Design review of a minibinder against 6-phospho-3-hexuloisomerase

The starting design is a 78-residue minibinder that lays two helices against bacterial 6-phospho-3-hexuloisomerase. All structures and binding outcomes here are predictions, with no measured affinities behind them.

Target sequence: MEVKNILDNITKELAQTIHDLDEAQLQELEKQIKKADKIFVAGAGRSLMMIRGLAMRLMHMGFTAYVVGETVTPAIEEDDLLIIASGSGSTSTLAVMAEKCKKTNAKLALITANKDSIIGKLADFIIDVKTTTSIQPGGNTFEQMVLLLGDAIIIDITSSRSLDENNAILMGKHANLE

Starting design: GRRLSTLEDYLEAREEFLEEVAAIDSFAGDDGIDSDEDIEFYVLAFVQYVKEQDDGVSEAQLQEFAERFEEYLRRRRQ

Folding the sequences together gives this model.
Amino acid sequence: MEVKNILDNITKELAQTIHDLDEAQLQELEKQIKKADKIFVAGAGRSLMMIRGLAMRLMHMGFTAYVVGETVTPAIEEDDLLIIASGSGSTSTLAVMAEKCKKTNAKLALITANKDSIIGKLADFIIDVKTTTSIQPGGNTFEQMVLLLGDAIIIDITSSRSLDENNAILMGKHANLE
Amino acid sequence: GRRLSTLEDYLEAREEFLEEVAAIDSFAGDDGIDSDEDIEFYVLAFVQYVKEQDDGVSEAQLQEFAERFEEYLRRRRQ
């Protein structure tokens, strides 16, 4: 197989997954992002890698965003939002984070491929990413969707401004020691 | 992979899991494991941890590890 043919098949799998998303779930998460005091993201492995992209874009657009487990990440509080990305919805350490979030009365959102899961039963809001048979190993399609969902949500939240304005805001906040 | 079957394996897995839980406490405060509902949840989470560490673990072994961890949590509550 050629890499370009594999990329073509990956994009077709993503297109089907996108078609099956529930727009109401996406709009509810946008609403929660806009009203939260602080936004925390969490995940494991490649899902964590992808959801860090959302945290960075949130920061670029003026939100107070953190990744759980980093040195400067503060405690979660009642008016905050935790967004977990977990394909299984049952990763042990993420489940503990979810339980602690619920005990603080902060809001819990879950992006998952398994809404009937340990974390799914705790979540206030769910993005149900329905994945199907894939040529890709493990949870690749889900993990790719986490990145794409984050980007699409930020674009929609900031759509009242022009692209030039959003680019200027992003460039003013982007890390300048790289 | 890793195999988890002995008492020593249980103790190692328990300490590993509890260390990861302790790292989360800086995020969410010092909520204790006090109620029966708390114990049930943390046993469930520990069972998931054991499955993550040993994908071939038997139901019987999971049950034994779950019972040991539940007993451990109940003793700490006292």

On binder helix 1, F17, V21 and I24 gather around target V96, and D25 forms a salt bridge with target K100. Binder F27 sits among target F40, V68, I76 and L82, sharing a backbone hydrogen bond with I76. On helix 2, F41 covers target A95, V96, E99, I118 and L122, D38 pairs with target K103, and Q48 and E52 meet the target around S92. Mutations always refer to the binder.

The first variant, S26A, F41W and E52D, gives a large predicted loss, with no reliable placement on the target. Binder S26 only grazes target A75, so the likelier causes are tryptophan crowding the F41 site or the shorter aspartate failing to reach target S92.

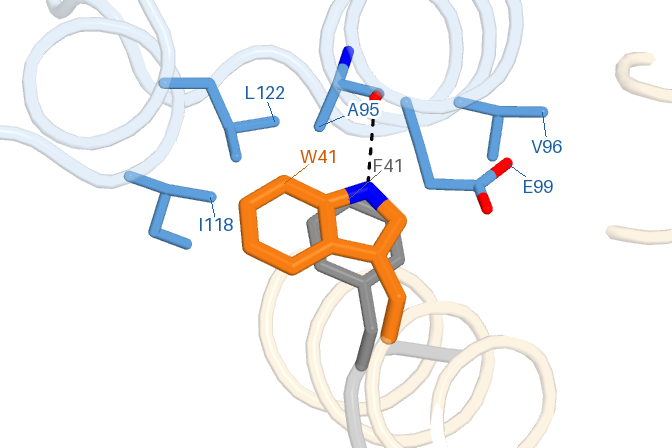
F41W beside target A95, V96, E99, I118 and L122, with the old side chain gray, the new one orange and target residues blue. In every panel, a dashed line is a polar contact in that particular model; a bond that most other predictions lack is treated as absent in the text.

Combining E12Q and S26R is predicted to improve binding, and this variant becomes the running best. On helix 1, position 12 has no lasting target contact in either form, and R26 skims target A75 much as serine does. The binder becomes less negative, but the contacts do not explain the gain.

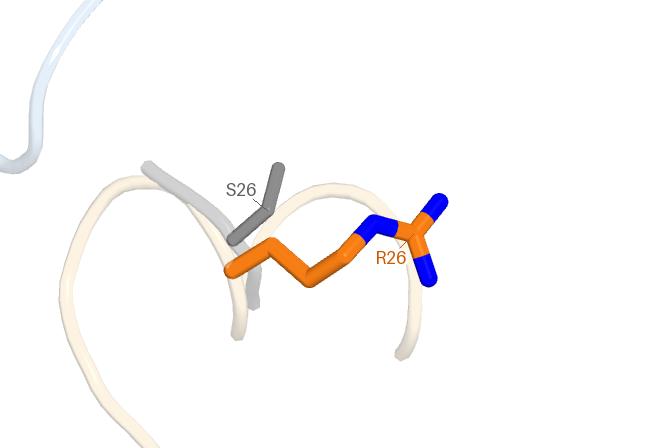
S26R, with no target residue close enough to be drawn.

With D31E and E52K, predicted binding is much weaker, and no dependable complex emerges. Binder loop residue D31 only brushes target K103, whereas E52 hydrogen-bonds to both the backbone and side chain of target S92. Lysine's side chain cannot accept hydrogen bonds, making it the more plausible cause.

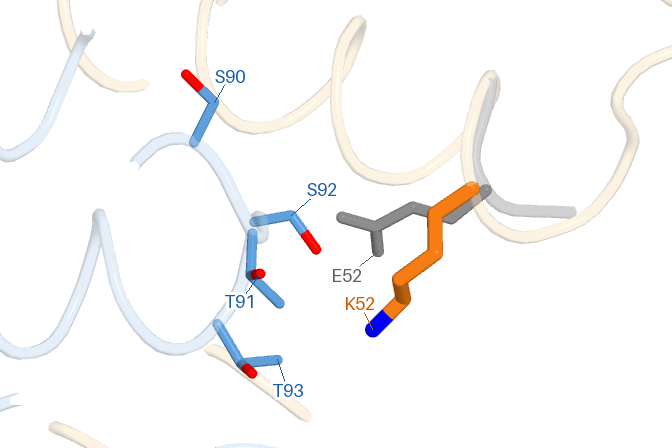
E52K laid onto the earlier design's pose, near target S90, T91, S92 and T93.

E20R with E52Q has a strongly negative predicted effect. The binder's position becomes uncertain, so only the old contacts offer clues: E20 rests on target T93, and E52 bonds to target S92. Removing both acids may upset the polar fit along this stretch.

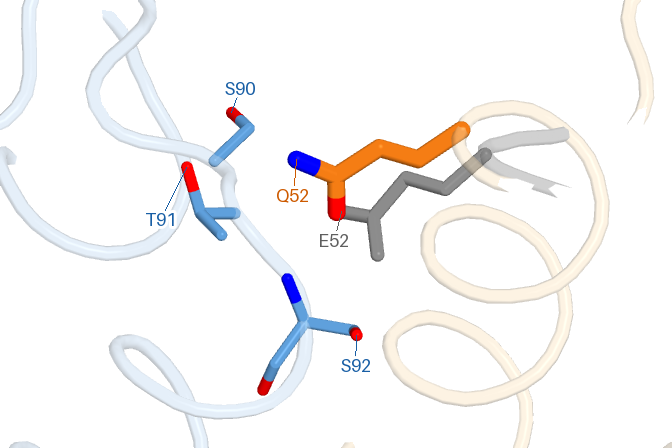
E52Q overlaid on the earlier pose, with target S90, T91 and S92.

V21E, I24E and L44A together are predicted to impair binding severely, leaving no trustworthy pose. In the running best, V21 and I24 cover target V96, I24 also reaches target T93, M97 and K100, and L44 meets target I118. Burying carboxylates against valine and methionine is probably costly, and alanine offers less packing surface than leucine.

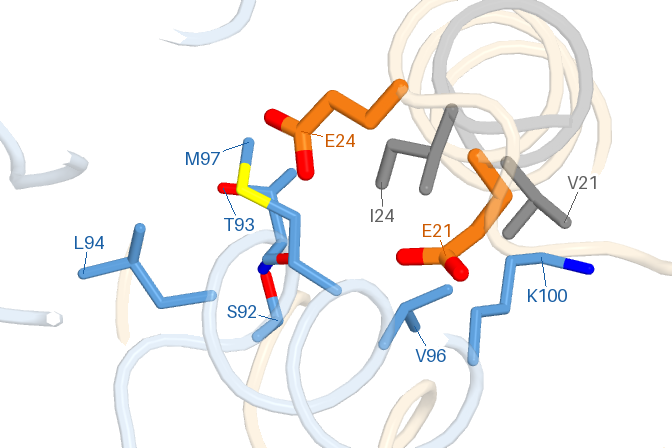
I24E and V21E overlaid on the earlier pose, near target T93, V96, M97 and K100.

A28M, D38E and Y42R bring a large predicted loss. M28 adds contact with target M97, E38 keeps the salt bridge to target K103, and R42 pairs with target E99 but lies near the like charge of K100. Despite further new contacts, binder F27 leaves target F40 and I76, and binder L44 leaves target I118. The shift of F27 may outweigh the added salt bridges.

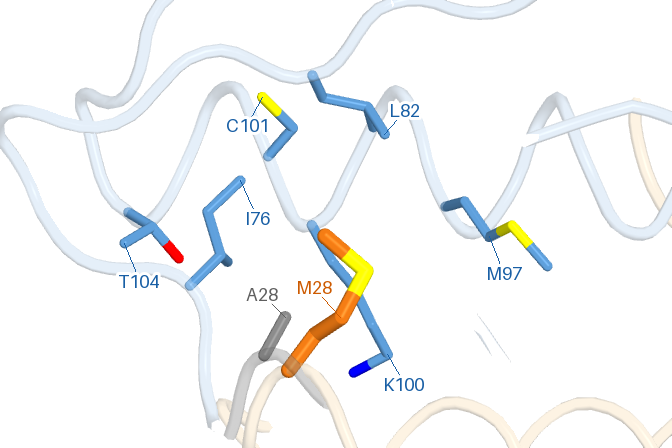
A28M among target I76, L82, M97, K100, C101 and T104.

For I24R, D31Q and D38Y, predicted binding is far weaker, and the complex has no well-defined arrangement. Arginine brings charge to where I24 lies against target V96 and M97, while tyrosine cannot reproduce the salt bridge from D38 to target K103. Either seems more disruptive than replacing the lightly engaged D31.

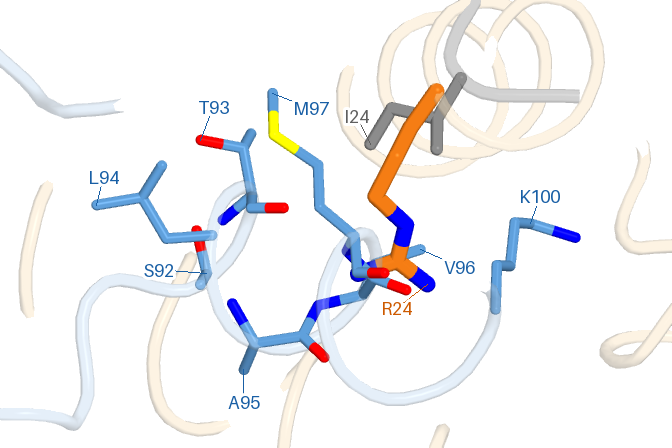
I24R overlaid on the earlier pose, near target T93, V96, M97 and K100.

I24L with A28G yields a predicted gain, and both mutations join the running best. L24 keeps target V96, M97 and K100 while giving up T93, and G28, at the end of helix 1, makes only glancing contacts. Binder F27 now also reaches target M97, although L44 loses target I118. The reshaped pair may let F27 settle better, but neither mutation is tested alone.

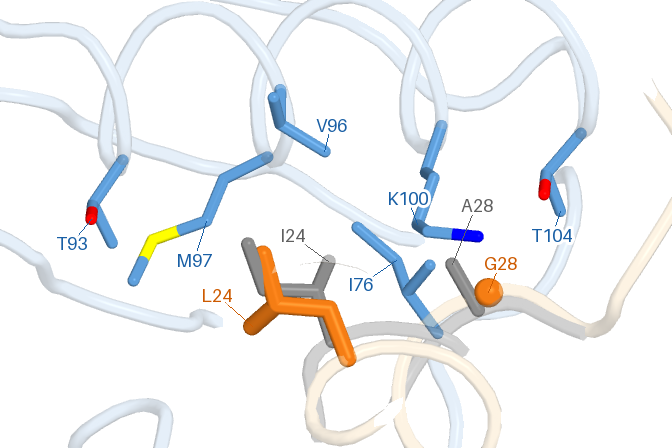
I24L and A28G with target I76, T93, V96, M97, K100 and T104.

The predicted effect of E19A, D30P and D31M is positive, and all three are carried forward. Position 19 stays off the interface. In the binder loop, P30 and M31 lightly brush target K100, and the contact of D31 with target K103 disappears. Binder Y42 gains target E99 and the A45 backbone bonds to target S92, while E52 keeps only its bond to the S92 backbone. A stiffer, less acidic loop may help seat helix 2.

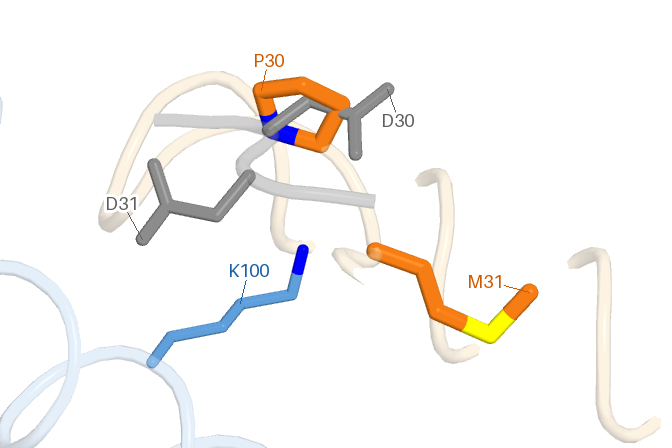
D31M and D30P near target K100, with the earlier binder laid onto the variant's pose.

R26Y and A45Q are predicted to impair binding greatly. In the running best, R26 now hydrogen-bonds to the backbone of target T73, whereas tyrosine merely leans on that residue. Q45 contacts target A95 and V96 in place of the bond to S92. Binder E52 regains its side-chain bond to target S92, but F41 loses target I118 and L122, suggesting that bulk at position 45 displaces the ring.

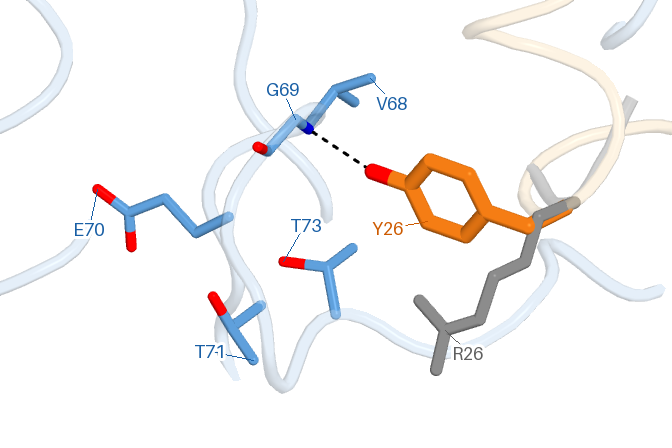
R26Y beside target V68, G69, E70, T71 and T73.

Predicted binding is weaker with E20Q and F41R. Position 20 remains at the fringe of the interface. R41 forms a salt bridge with target E99 and retains L122, but gives up A95, V96 and I118. The charge pair apparently does not repay the lost nonpolar packing.

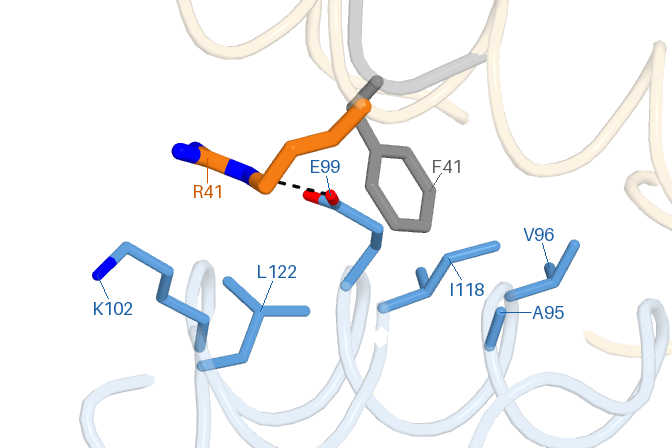
F41R with target A95, V96, E99, K102, I118 and L122.

Pairing L24I with E52P produces a large predicted loss. Isoleucine meets the same target residues as leucine, while proline loses the bond to target S92 and may distort helix 2. Binder Q48 also leaves target S90 and S92, and F41 leaves target I118, although L44 and Y49 pick up contacts nearby. Proline is the stronger suspect.

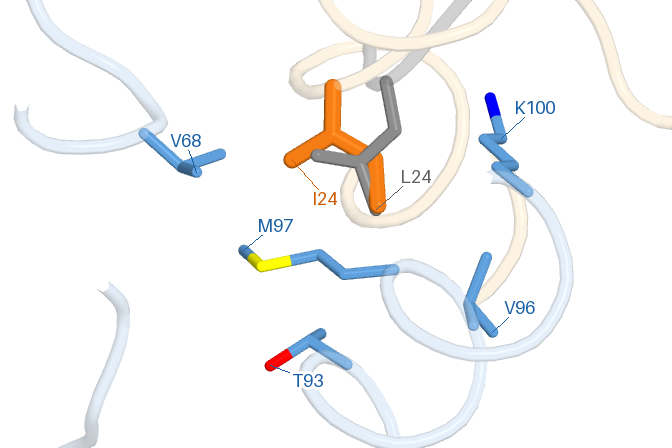
L24I against target V68, T93, V96, M97 and K100.

Q48Y and E52Y have a sharply negative predicted effect, with no credible docking arrangement. Binder Q48 normally fits against target S90, S92 and I118, with E52 bonding to the S92 backbone. Two aromatic rings may be too bulky for this largely polar edge.

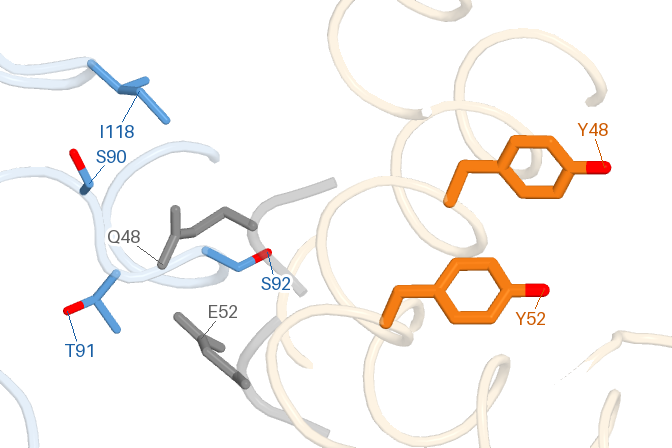
Q48Y and E52Y overlaid on the earlier pose, near target S90, T91, S92 and I118.

F27Q, F41M and Q48H make predicted binding much weaker, and the binder cannot be placed reliably. The variant removes the phenyl rings from the patches around target I76 and I118 and alters the contact near target S90. Lost hydrophobic packing is a reasonable explanation, though the three effects cannot be separated.

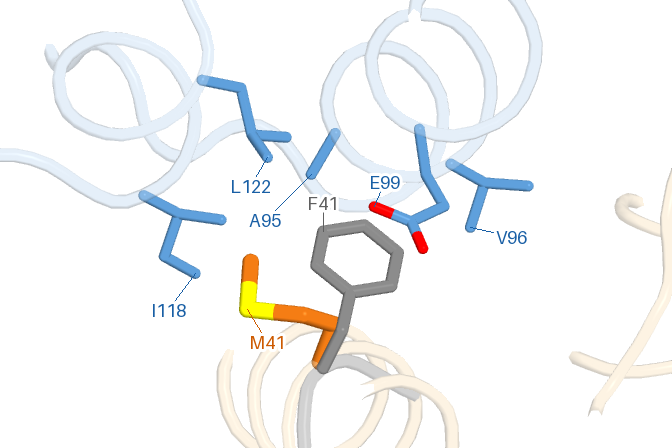
F41M beside target A95, V96, E99, I118 and L122.

Q48S with E52R results in a large predicted loss. S48 hydrogen-bonds to the backbone of target S90 but lacks glutamine's packing, and R52 only grazes target T91. Both the position 52 and A45 bonds to target S92 vanish, and a new bond from binder E20 to target T93 seems insufficient to replace them.

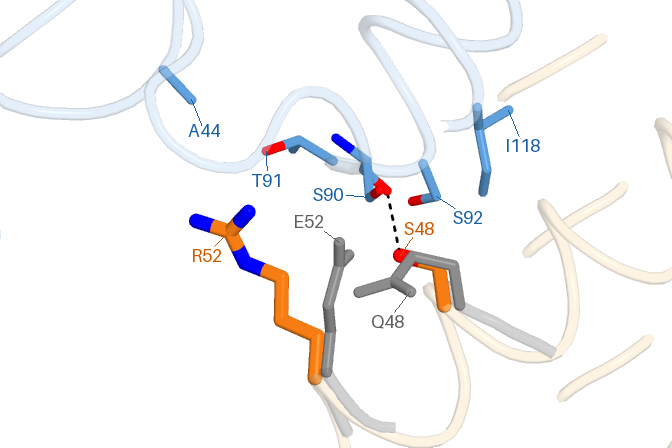
Q48S and E52R with target A44, S90, T91, S92 and I118.

G28W and M31Q are predicted to impair binding. Q31 bonds to the backbone of target K100, and W28 spreads over a surface that includes target V68, I76, L82 and M97. Meanwhile binder F27 moves from target F40, I76 and L82 toward G69 and T73. Tryptophan appears to compete with F27 for its pocket, echoing the variant containing A28M.

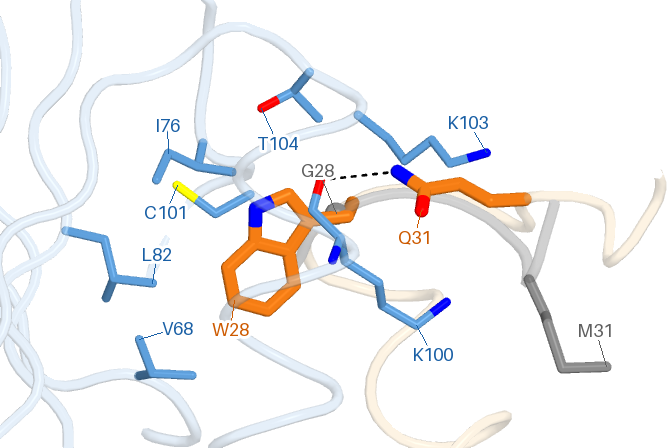
G28W and M31Q among target V68, I76, L82, K100, K103 and T104.

With F27A, D38G and F41W, the predicted loss is large and the binding mode is unresolved. Alanine cannot fill the F27 pocket, glycine removes the salt bridge to target K103 and may loosen helix 2, and tryptophan may fit the F41 patch poorly. Any of these could contribute.

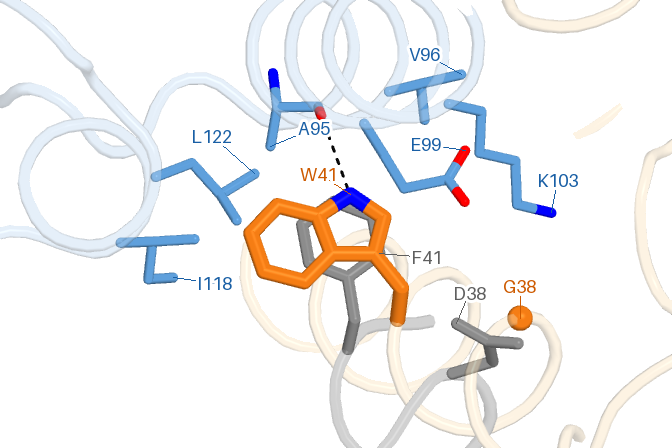
F41W and D38G near target A95, V96, E99, K103, I118 and L122.

The best design overall carries E12Q, E19A, I24L, S26R, A28G, D30P and D31M, and its predicted binding is much stronger than that of the start.

Final design: GRRLSTLEDYLQAREEFLAEVAALDRFGGPMGIDSDEDIEFYVLAFVQYVKEQDDGVSEAQLQEFAERFEEYLRRRRQ

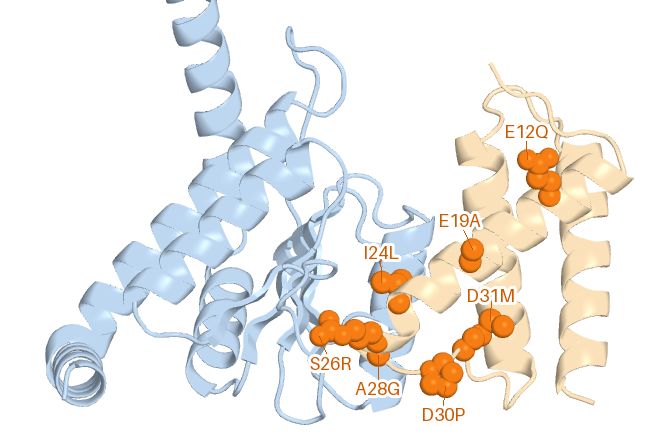
The whole final complex, with the target pale blue, the binder pale orange and side chains that differ from the start as orange spheres.

The predictions favor a hydrophobic interface built on two binder phenylalanines: F27 in the pocket of target F40, V68, I76, L82 and M97, and F41 across target A95, V96, I118 and L122. Between them, binder F17, V21, L24 and Y42 cover target V96 with aliphatic and aromatic side chains. A very small residue at position 28 appears to leave F27 room, and the favored loop has proline and methionine at 30 and 31.

Around that core, the predictions favor polar partners: binder D25 and D38 for target K100 and K103, R26 for the backbone of target T73, and Q48, E52 and the backbone of a small A45 for target S92. They argue against charge at 21, 24 or 41, bulk at 28 or 45, and new contacts gained at the expense of either phenylalanine. Every variant replacing E52 shows a large predicted loss. Because all mutations come in combinations, these preferences for individual positions remain inferences.